# Fitting a nanobody to the repressor AseR

The nanobody studied here covers a patch of AseR, a bacterial helix-turn-helix transcriptional repressor, where helices meet a pair of strands and their connecting loop. This surface mixes nonpolar side chains, charged groups and exposed backbone. All structures and binding changes below come from a model's predictions, not from measurements.

Target sequence: MELDFVRGSALFKALADETRSKIVHILSCGEVCACELLDYFDLSQPTLSHHLGILVDSGLVHARPEGKWTRYSLNRDEFTVLEQFAHTISRESDVCLCKKKRSNCT

Starting nanobody: QLQLVESGGGLVQAGGSLRLSCTASGSSKQMGWFRQGPGKEREFVASINLRVGSPYYVDSVKGRFTISRDNAKNTLYLQMNSLKSEDTAVYYCAALEIVGLEMYKHWGKGTRVTVSS

Folding the sequences together gives this model.
Amino acid sequence: MELDFVRGSALFKALADETRSKIVHILSCGEVCACELLDYFDLSQPTLSHHLGILVDSGLVHARPEGKWTRYSLNRDEFTVLEQFAHTISRESDVCLCKKKRSNCT
Amino acid sequence: QLQLVESGGGLVQAGGSLRLSCTASGSSKQMGWFRQGPGKEREFVASINLRVGSPYYVDSVKGRFTISRDNAKNTLYLQMNSLKSEDTAVYYCAALEIVGLEMYKHWGKGTRVTVSS
């Protein structure tokens, strides 16, 4: 993965919430209907909808119709992107920002 | 007001390919394709998150169909390969809007696909 700090930071921000992390974990087992997600959480529909909207807008979660309801699933390819981003930014490489010295102490 | 116009339907032999097109007069965060076979209810086929270009497919078409977007032409595509008689249907382009926990669909007029054996 090439370094894309805008995309990578956006994915981290979408996942940086206790409720959203739990939603992702529940979805790791397979596609889940919105009504079933309500049963897993002691949350109002507007609160759950807010969290799901953030995950869907980020691309980490797919949403599809089932009747008038929505079904949710993980975008596993986008999670691979996030995993690779975290791995890449934490390691030295020839393209690291640290290889571009700045003289701020003179 | 959003307007959706499908094209590219027709008659094709089993194992063949077709590409459907949908031009949109507006924008949406998600778009997709649905189909309605003879005597059946309209069913979901594929969608794409237009912000990130992330596609999603029903299992029955996975590996055979590809959804894509041409941003320059504001055109949504459905490439259909390895077509089967079960794929015979009227195909609809849709703009998808999530409101609360529900998904609302804004339909096009449809384009007919017939797969002969």

Numbering is sequential along each chain, with no antibody scheme, and residues belong to the nanobody unless assigned to the target. Each candidate is built on, and compared with, the best design so far, called the baseline.

## 1. M103W

What happens when M103 becomes tryptophan?

M103W is predicted to diminish binding greatly, so the starting design stays. Methionine lies along target A63, R64 and P65, while its backbone hydrogen-bonds to target K68 and T70. The model cannot place the candidate reliably, perhaps because a rigid indole fits this space less readily than a flexible chain.

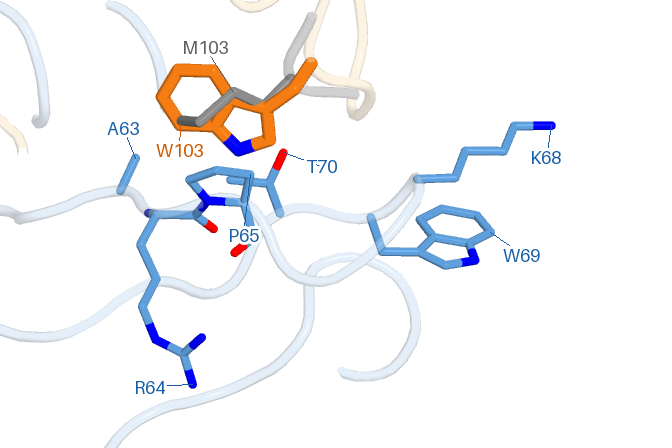
M103W, with the old side chain gray and the new one orange, beside target A63, R64, P65, K68 and T70 in blue. Dashes in these pictures mark polar contacts in a single prediction; the text goes by what most predictions agree on, which may be fewer bonds.

## 2. S47I

How does isoleucine compare with serine at position 47?

S47I brings a predicted gain and becomes the baseline. Serine only grazes target A63, whereas isoleucine rests against target R64, plausibly using the nonpolar stem of the arginine. This appears to outweigh the loss of F44's contact with target P65.

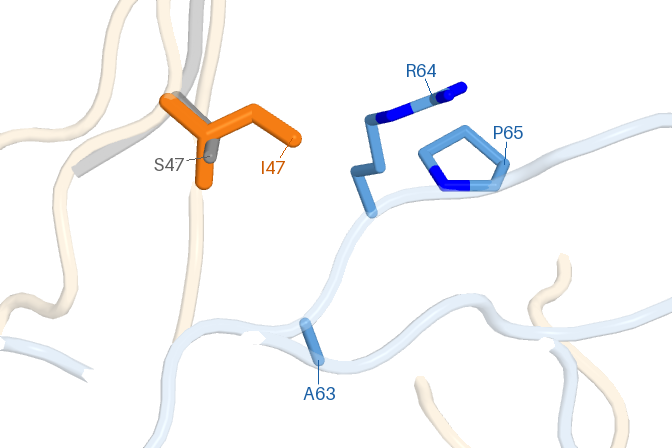
S47I beside target A63, R64 and P65.

## 3. M103W

With I47 in place, what does M103W do?

This candidate is less likely to bind, by the model, and methionine stays. Tryptophan keeps the contacts with target A63, R64 and P65, leans on target T70 and hydrogen-bonds to the backbone of target R64. Elsewhere, however, K29 loses its salt bridge to target D57, I47 leaves target R64, and L101 leaves target L48. Making room for the ring seems to disturb the wider interface.

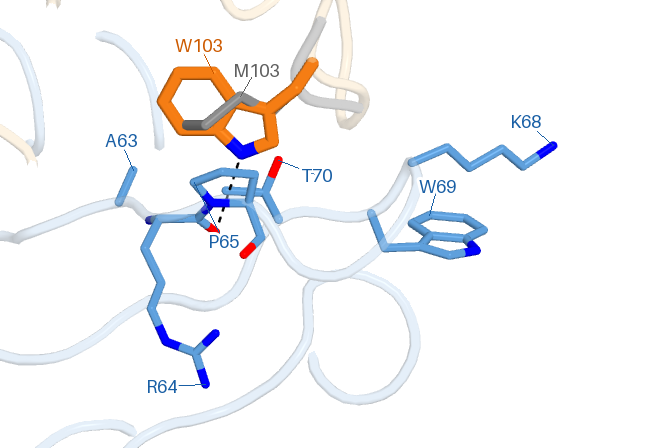
M103W among target A63, R64, P65, K68 and T70.

## 4. S54Y

What follows from replacing S54 with tyrosine?

The result is a predicted loss, and S54Y is dropped. Serine hydrogen-bonds to target N75. Tyrosine instead lies against target N75 and E78 and hydrogen-bonds to target R7 and E78. These added contacts do not explain the loss.

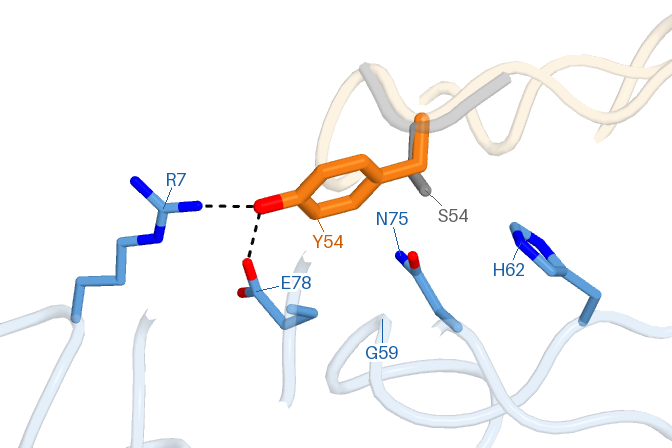
S54Y near target R7, N75 and E78.

## 5. E102Q

Does removing a charge through E102Q matter?

Predicted binding is about the same, and the baseline keeps E102. Both side chains rest against target K68. The starting design's salt bridge to that lysine is absent from this baseline, which may be why a neutral amide of similar shape serves equally well.

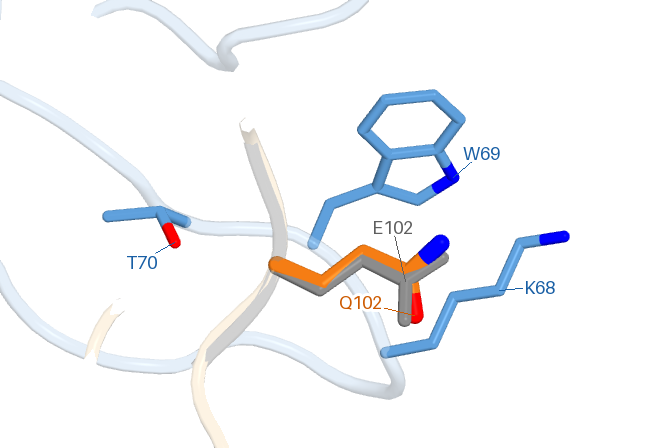
E102Q beside target K68, W69 and T70.

## 6. S54T, P55S and G100I

How do S54T, P55S and G100I fare together?

They produce a large predicted loss, and none is kept. In the baseline, S54 hydrogen-bonds to target N75, P55 skims target H62, and G100 lightly meets target S49 and Y72. The candidate has no dependable modelled position. Replacing proline and glycine can alter backbone shape, but no single replacement can be blamed.

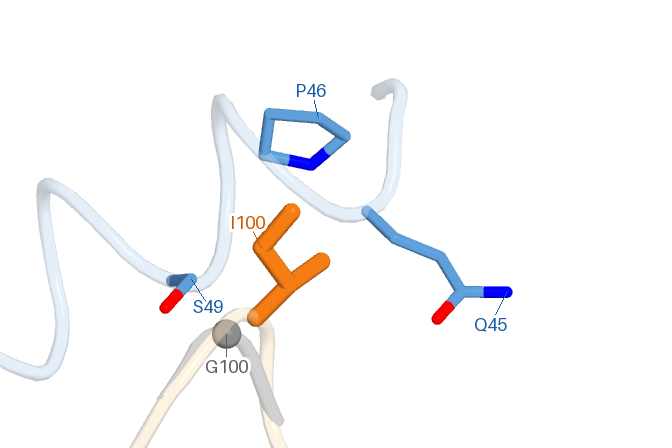
G100I near target Q45, P46 and S49.

## 7. M103L

What is the effect of leucine at position 103?

M103L makes binding far less likely, by the model, and is set aside. No convincing complex emerges to compare with methionine's fit along target A63, R64 and P65. Leucine is also nonpolar but is shorter and branched, suggesting that the site depends on shape as well as hydrophobicity.

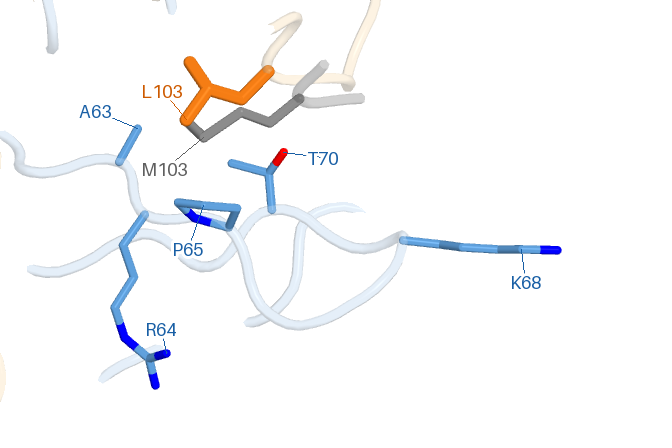
M103L beside target A63, R64, P65, K68 and T70.

## 8. Q30L

What if polar Q30 becomes leucine?

Q30L leaves predicted binding essentially unchanged, so Q30 remains. Glutamine only brushes target V56 and A63, and leucine makes no lasting contact. Little seems to be given up or added.

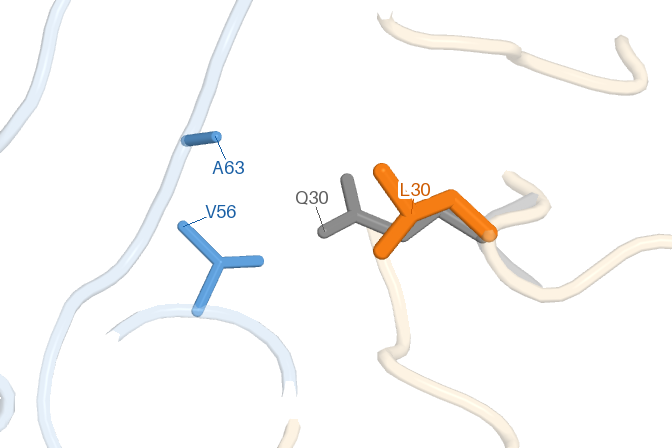
Q30L near target V56 and A63.

## 9. Q30T

How does threonine do at the same position?

Q30T is predicted to diminish binding and is discarded. Like leucine, threonine finds no stable contact with the target, but here neighbouring K29 also loses its salt bridge to target D57. Branching close to the backbone may shift the local loop.

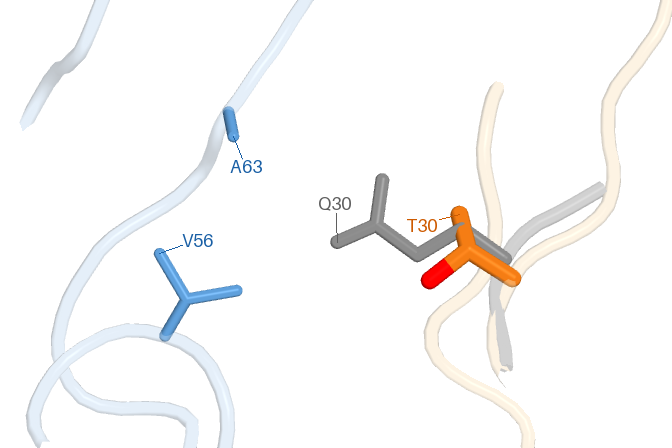
Q30T near target V56 and A63.

## 10. S54E

What does glutamate do in place of S54?

S54E gives a large predicted loss, so serine stays. The model finds no reliable arrangement, leaving unknown what becomes of the hydrogen bond to target N75. Taken with S54Y, the result suggests that this position accepts larger side chains poorly, whether charged or neutral.

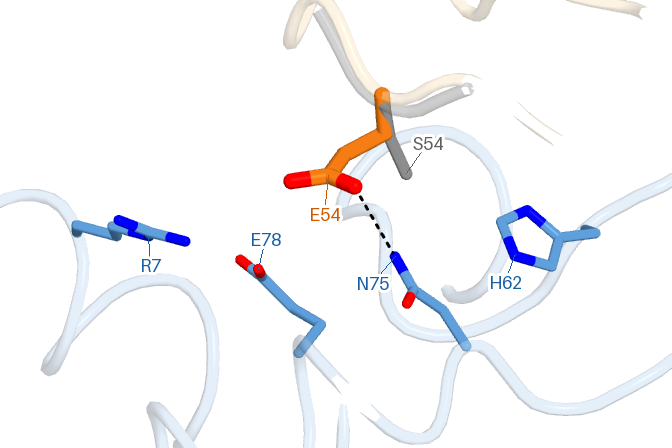
S54E near target R7, H62, N75 and E78.

## 11. Q30F

What comes of placing phenylalanine at position 30?

Q30F is predicted to boost binding and joins I47 in the baseline. The ring settles against target V56, a nonpolar helix residue that glutamine only grazes. It may supply reach and surface that leucine and threonine lack.

Elsewhere, F44 and L96 gain contact with target P65, and R51 gains a salt bridge to target D57. Hydrogen bonds from S54 to target N75 and from the M103 backbone to target T70 disappear, so the gain accompanies a broader adjustment.

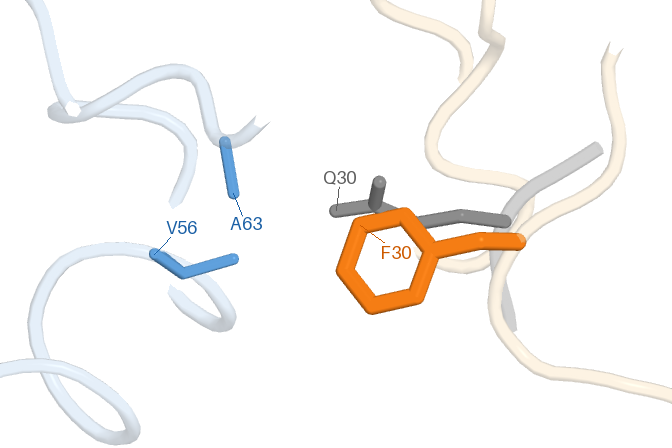
Q30F beside target V56 and A63.

## 12. R51Q, G100N and M103Q

What happens when R51Q, G100N and M103Q all introduce amides?

The candidate is much less likely to bind, by the model, and the baseline holds. Q51 still touches target D57 but cannot form arginine's salt bridge. Q103 keeps target P65 and hydrogen-bonds to target W69 and T70, yet gives up target A63, R64 and the backbone pairing with target K68. N100 adds contact with target P46 and backbone hydrogen bonds to target Q45 and S49.

Meanwhile, I47 leaves target R64. L101 gains a hydrogen bond to target S49 but loses target W69 and its backbone pairing with target T70. The new polar contacts apparently fail to compensate, though the replacements cannot be judged separately.

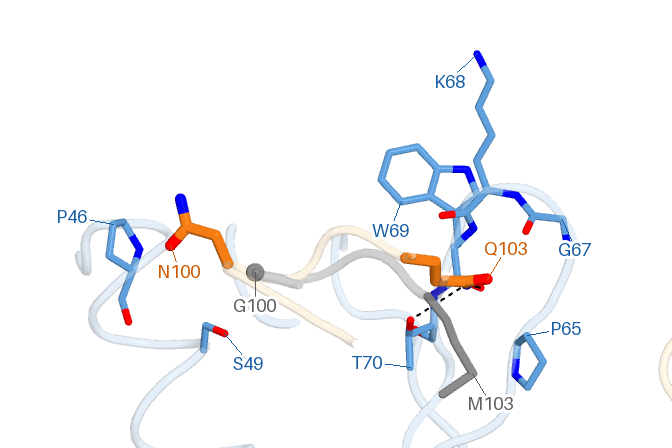
M103Q and G100N among target P46, S49, P65, K68, W69 and T70.

## 13. I47L

Does it matter whether position 47 holds isoleucine or leucine?

I47L brings a predicted loss, so isoleucine is retained. Both isomers lie against target R64, and the contacts alone do not account for the difference. Isoleucine's branch near the backbone may give a closer fit.

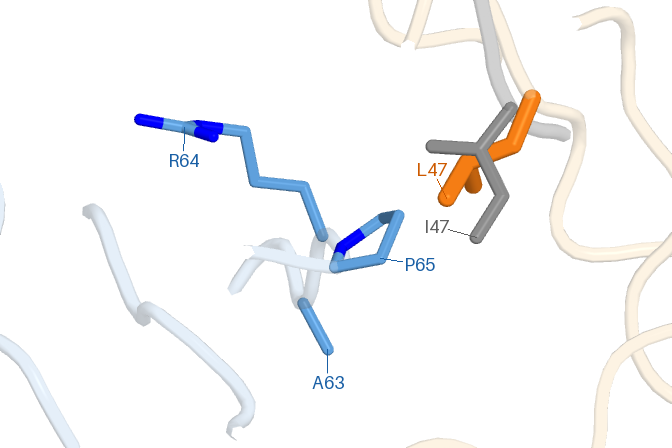
I47L beside target A63, R64 and P65.

## 14. I47E, R51H and S54L

How does the design respond to I47E, R51H and S54L?

This combination is predicted to diminish binding sharply and is not adopted. It changes the isoleucine against target R64, the arginine paired with target D57, and a serine that now only skims target H62 and N75. With no trustworthy complex to inspect, the loss could stem from any or all of them.

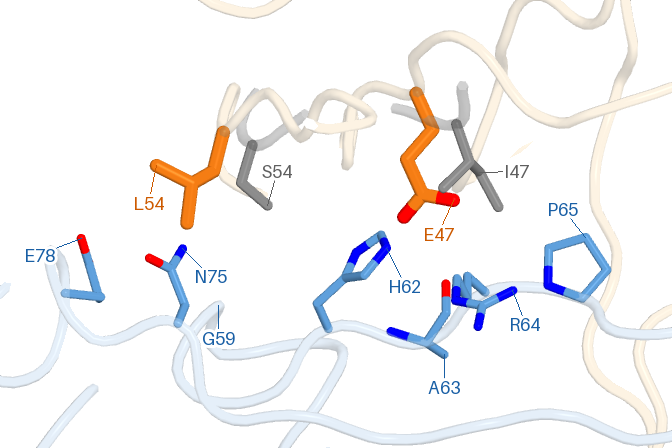
S54L and I47E near target H62, R64, P65 and N75.

## 15. K29S, Y56V and Y104E

What is the combined effect of K29S, Y56V and Y104E?

The candidate is more likely to bind, by the model, and all three enter the baseline. S29 gives up the salt bridge to target D57. The nanobody's new V56 loses tyrosine's hydrogen bond to target E31 but stays against target H62 and R64. Position 104 has no persistent target contact before or after.

The new contacts arise elsewhere: F30 reaches target A63, and E102 forms a salt bridge with target K68. The nanobody may seat itself better overall, but no one replacement can take the credit.

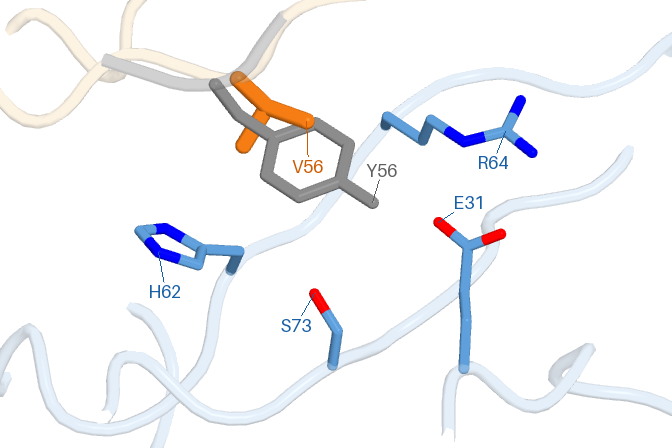
Y56V near target E31, H62, R64 and S73.

## 16. M103N

How does asparagine compare with methionine at position 103?

A predicted loss follows from M103N, and methionine remains. Asparagine keeps target P65 and the backbone pairing with target K68, and adds hydrogen bonds to the backbone of target G67, K68 and W69. It no longer reaches target A63 or R64, however, and L101 loses a backbone hydrogen bond to target T70. Nonpolar coverage of the strand seems worth more here than extra polar bonds.

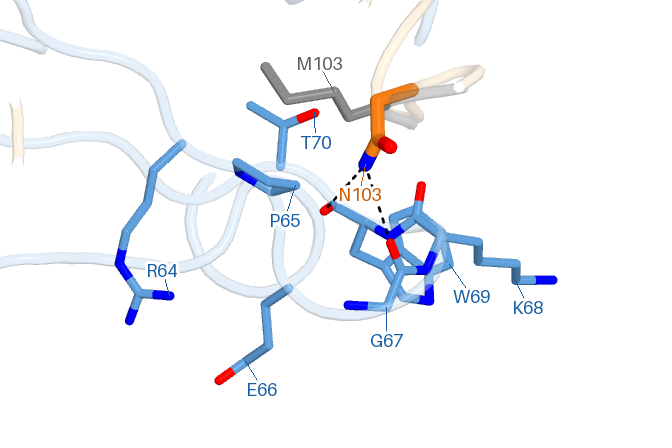
M103N beside target R64, P65, G67, K68 and W69.

## 17. V56I, L101D and M103V

What results from combining V56I, L101D and M103V in the nanobody?

The predicted loss is large, and the baseline stands. The model cannot settle on a binding arrangement. L101 normally nestles among target A34, L38, Q45, L48, S49 and W69, where burying aspartate's charge would probably be costly. Yet M103V also shortens a sensitive side chain, and V56I adds bulk beside target H62 and R64, so the cause is not isolated.

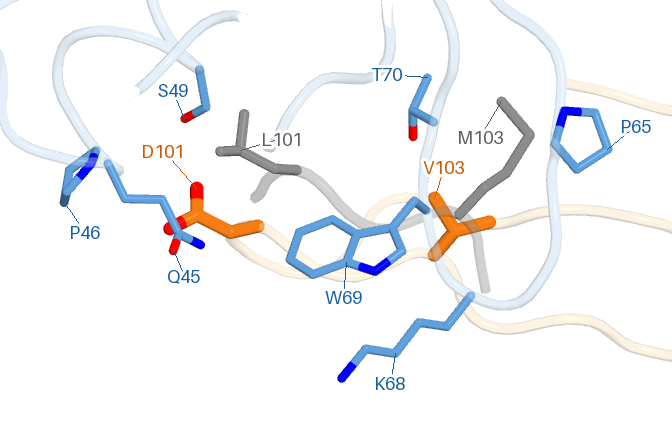
L101D and M103V, laid onto the earlier design's pose, near target Q45, S49, P65, K68, W69 and T70.

## What the predictions favor

The best design is candidate 15, which carries K29S, Q30F, S47I, Y56V and Y104E. By the model, it is far more likely to bind than the starting nanobody, and its interface is predicted with confidence.

Final sequence: QLQLVESGGGLVQAGGSLRLSCTASGSSSFMGWFRQGPGKEREFVAIINLRVGSPVYVDSVKGRFTISRDNAKNTLYLQMNSLKSEDTAVYYCAALEIVGLEMEKHWGKGTRVTVSS

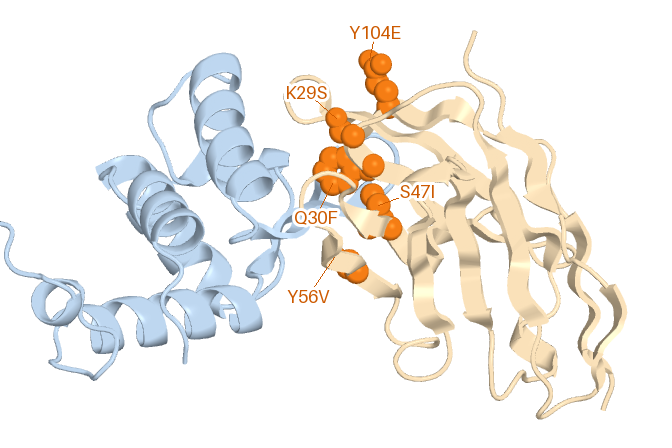
The whole final complex, with the target pale blue, the nanobody pale orange and the side chains that differ from the start as orange spheres.

The predictions favor an interface centred on nanobody positions 101 to 103. Leucine at 101 sits between the target's helices and target W69, although it is never replaced alone. The backbones of L101 and M103 pair with target T70 and K68, respectively. Position 103 appears to need a long, flexible, nonpolar chain along target A63 to P65, since methionine outperforms tryptophan, leucine and asparagine. Position 102 accepts glutamine in the one background tested.

Around this centre, the model favors well-shaped nonpolar contacts: isoleucine at 47 against target R64, and phenylalanine at 30 near target V56 and A63. F34, F44, L96 and K105 surround target P65, and valine suffices at nanobody position 56 alongside its companion replacements. R51 supplies a salt bridge to target D57, though its separate value is untested.

The predictions argue against large side chains at 54, threonine at 30, leucine at 47 and, more tentatively, a charge at 101. They also discourage adding hydrogen bonds at the expense of existing nonpolar contacts and backbone pairing.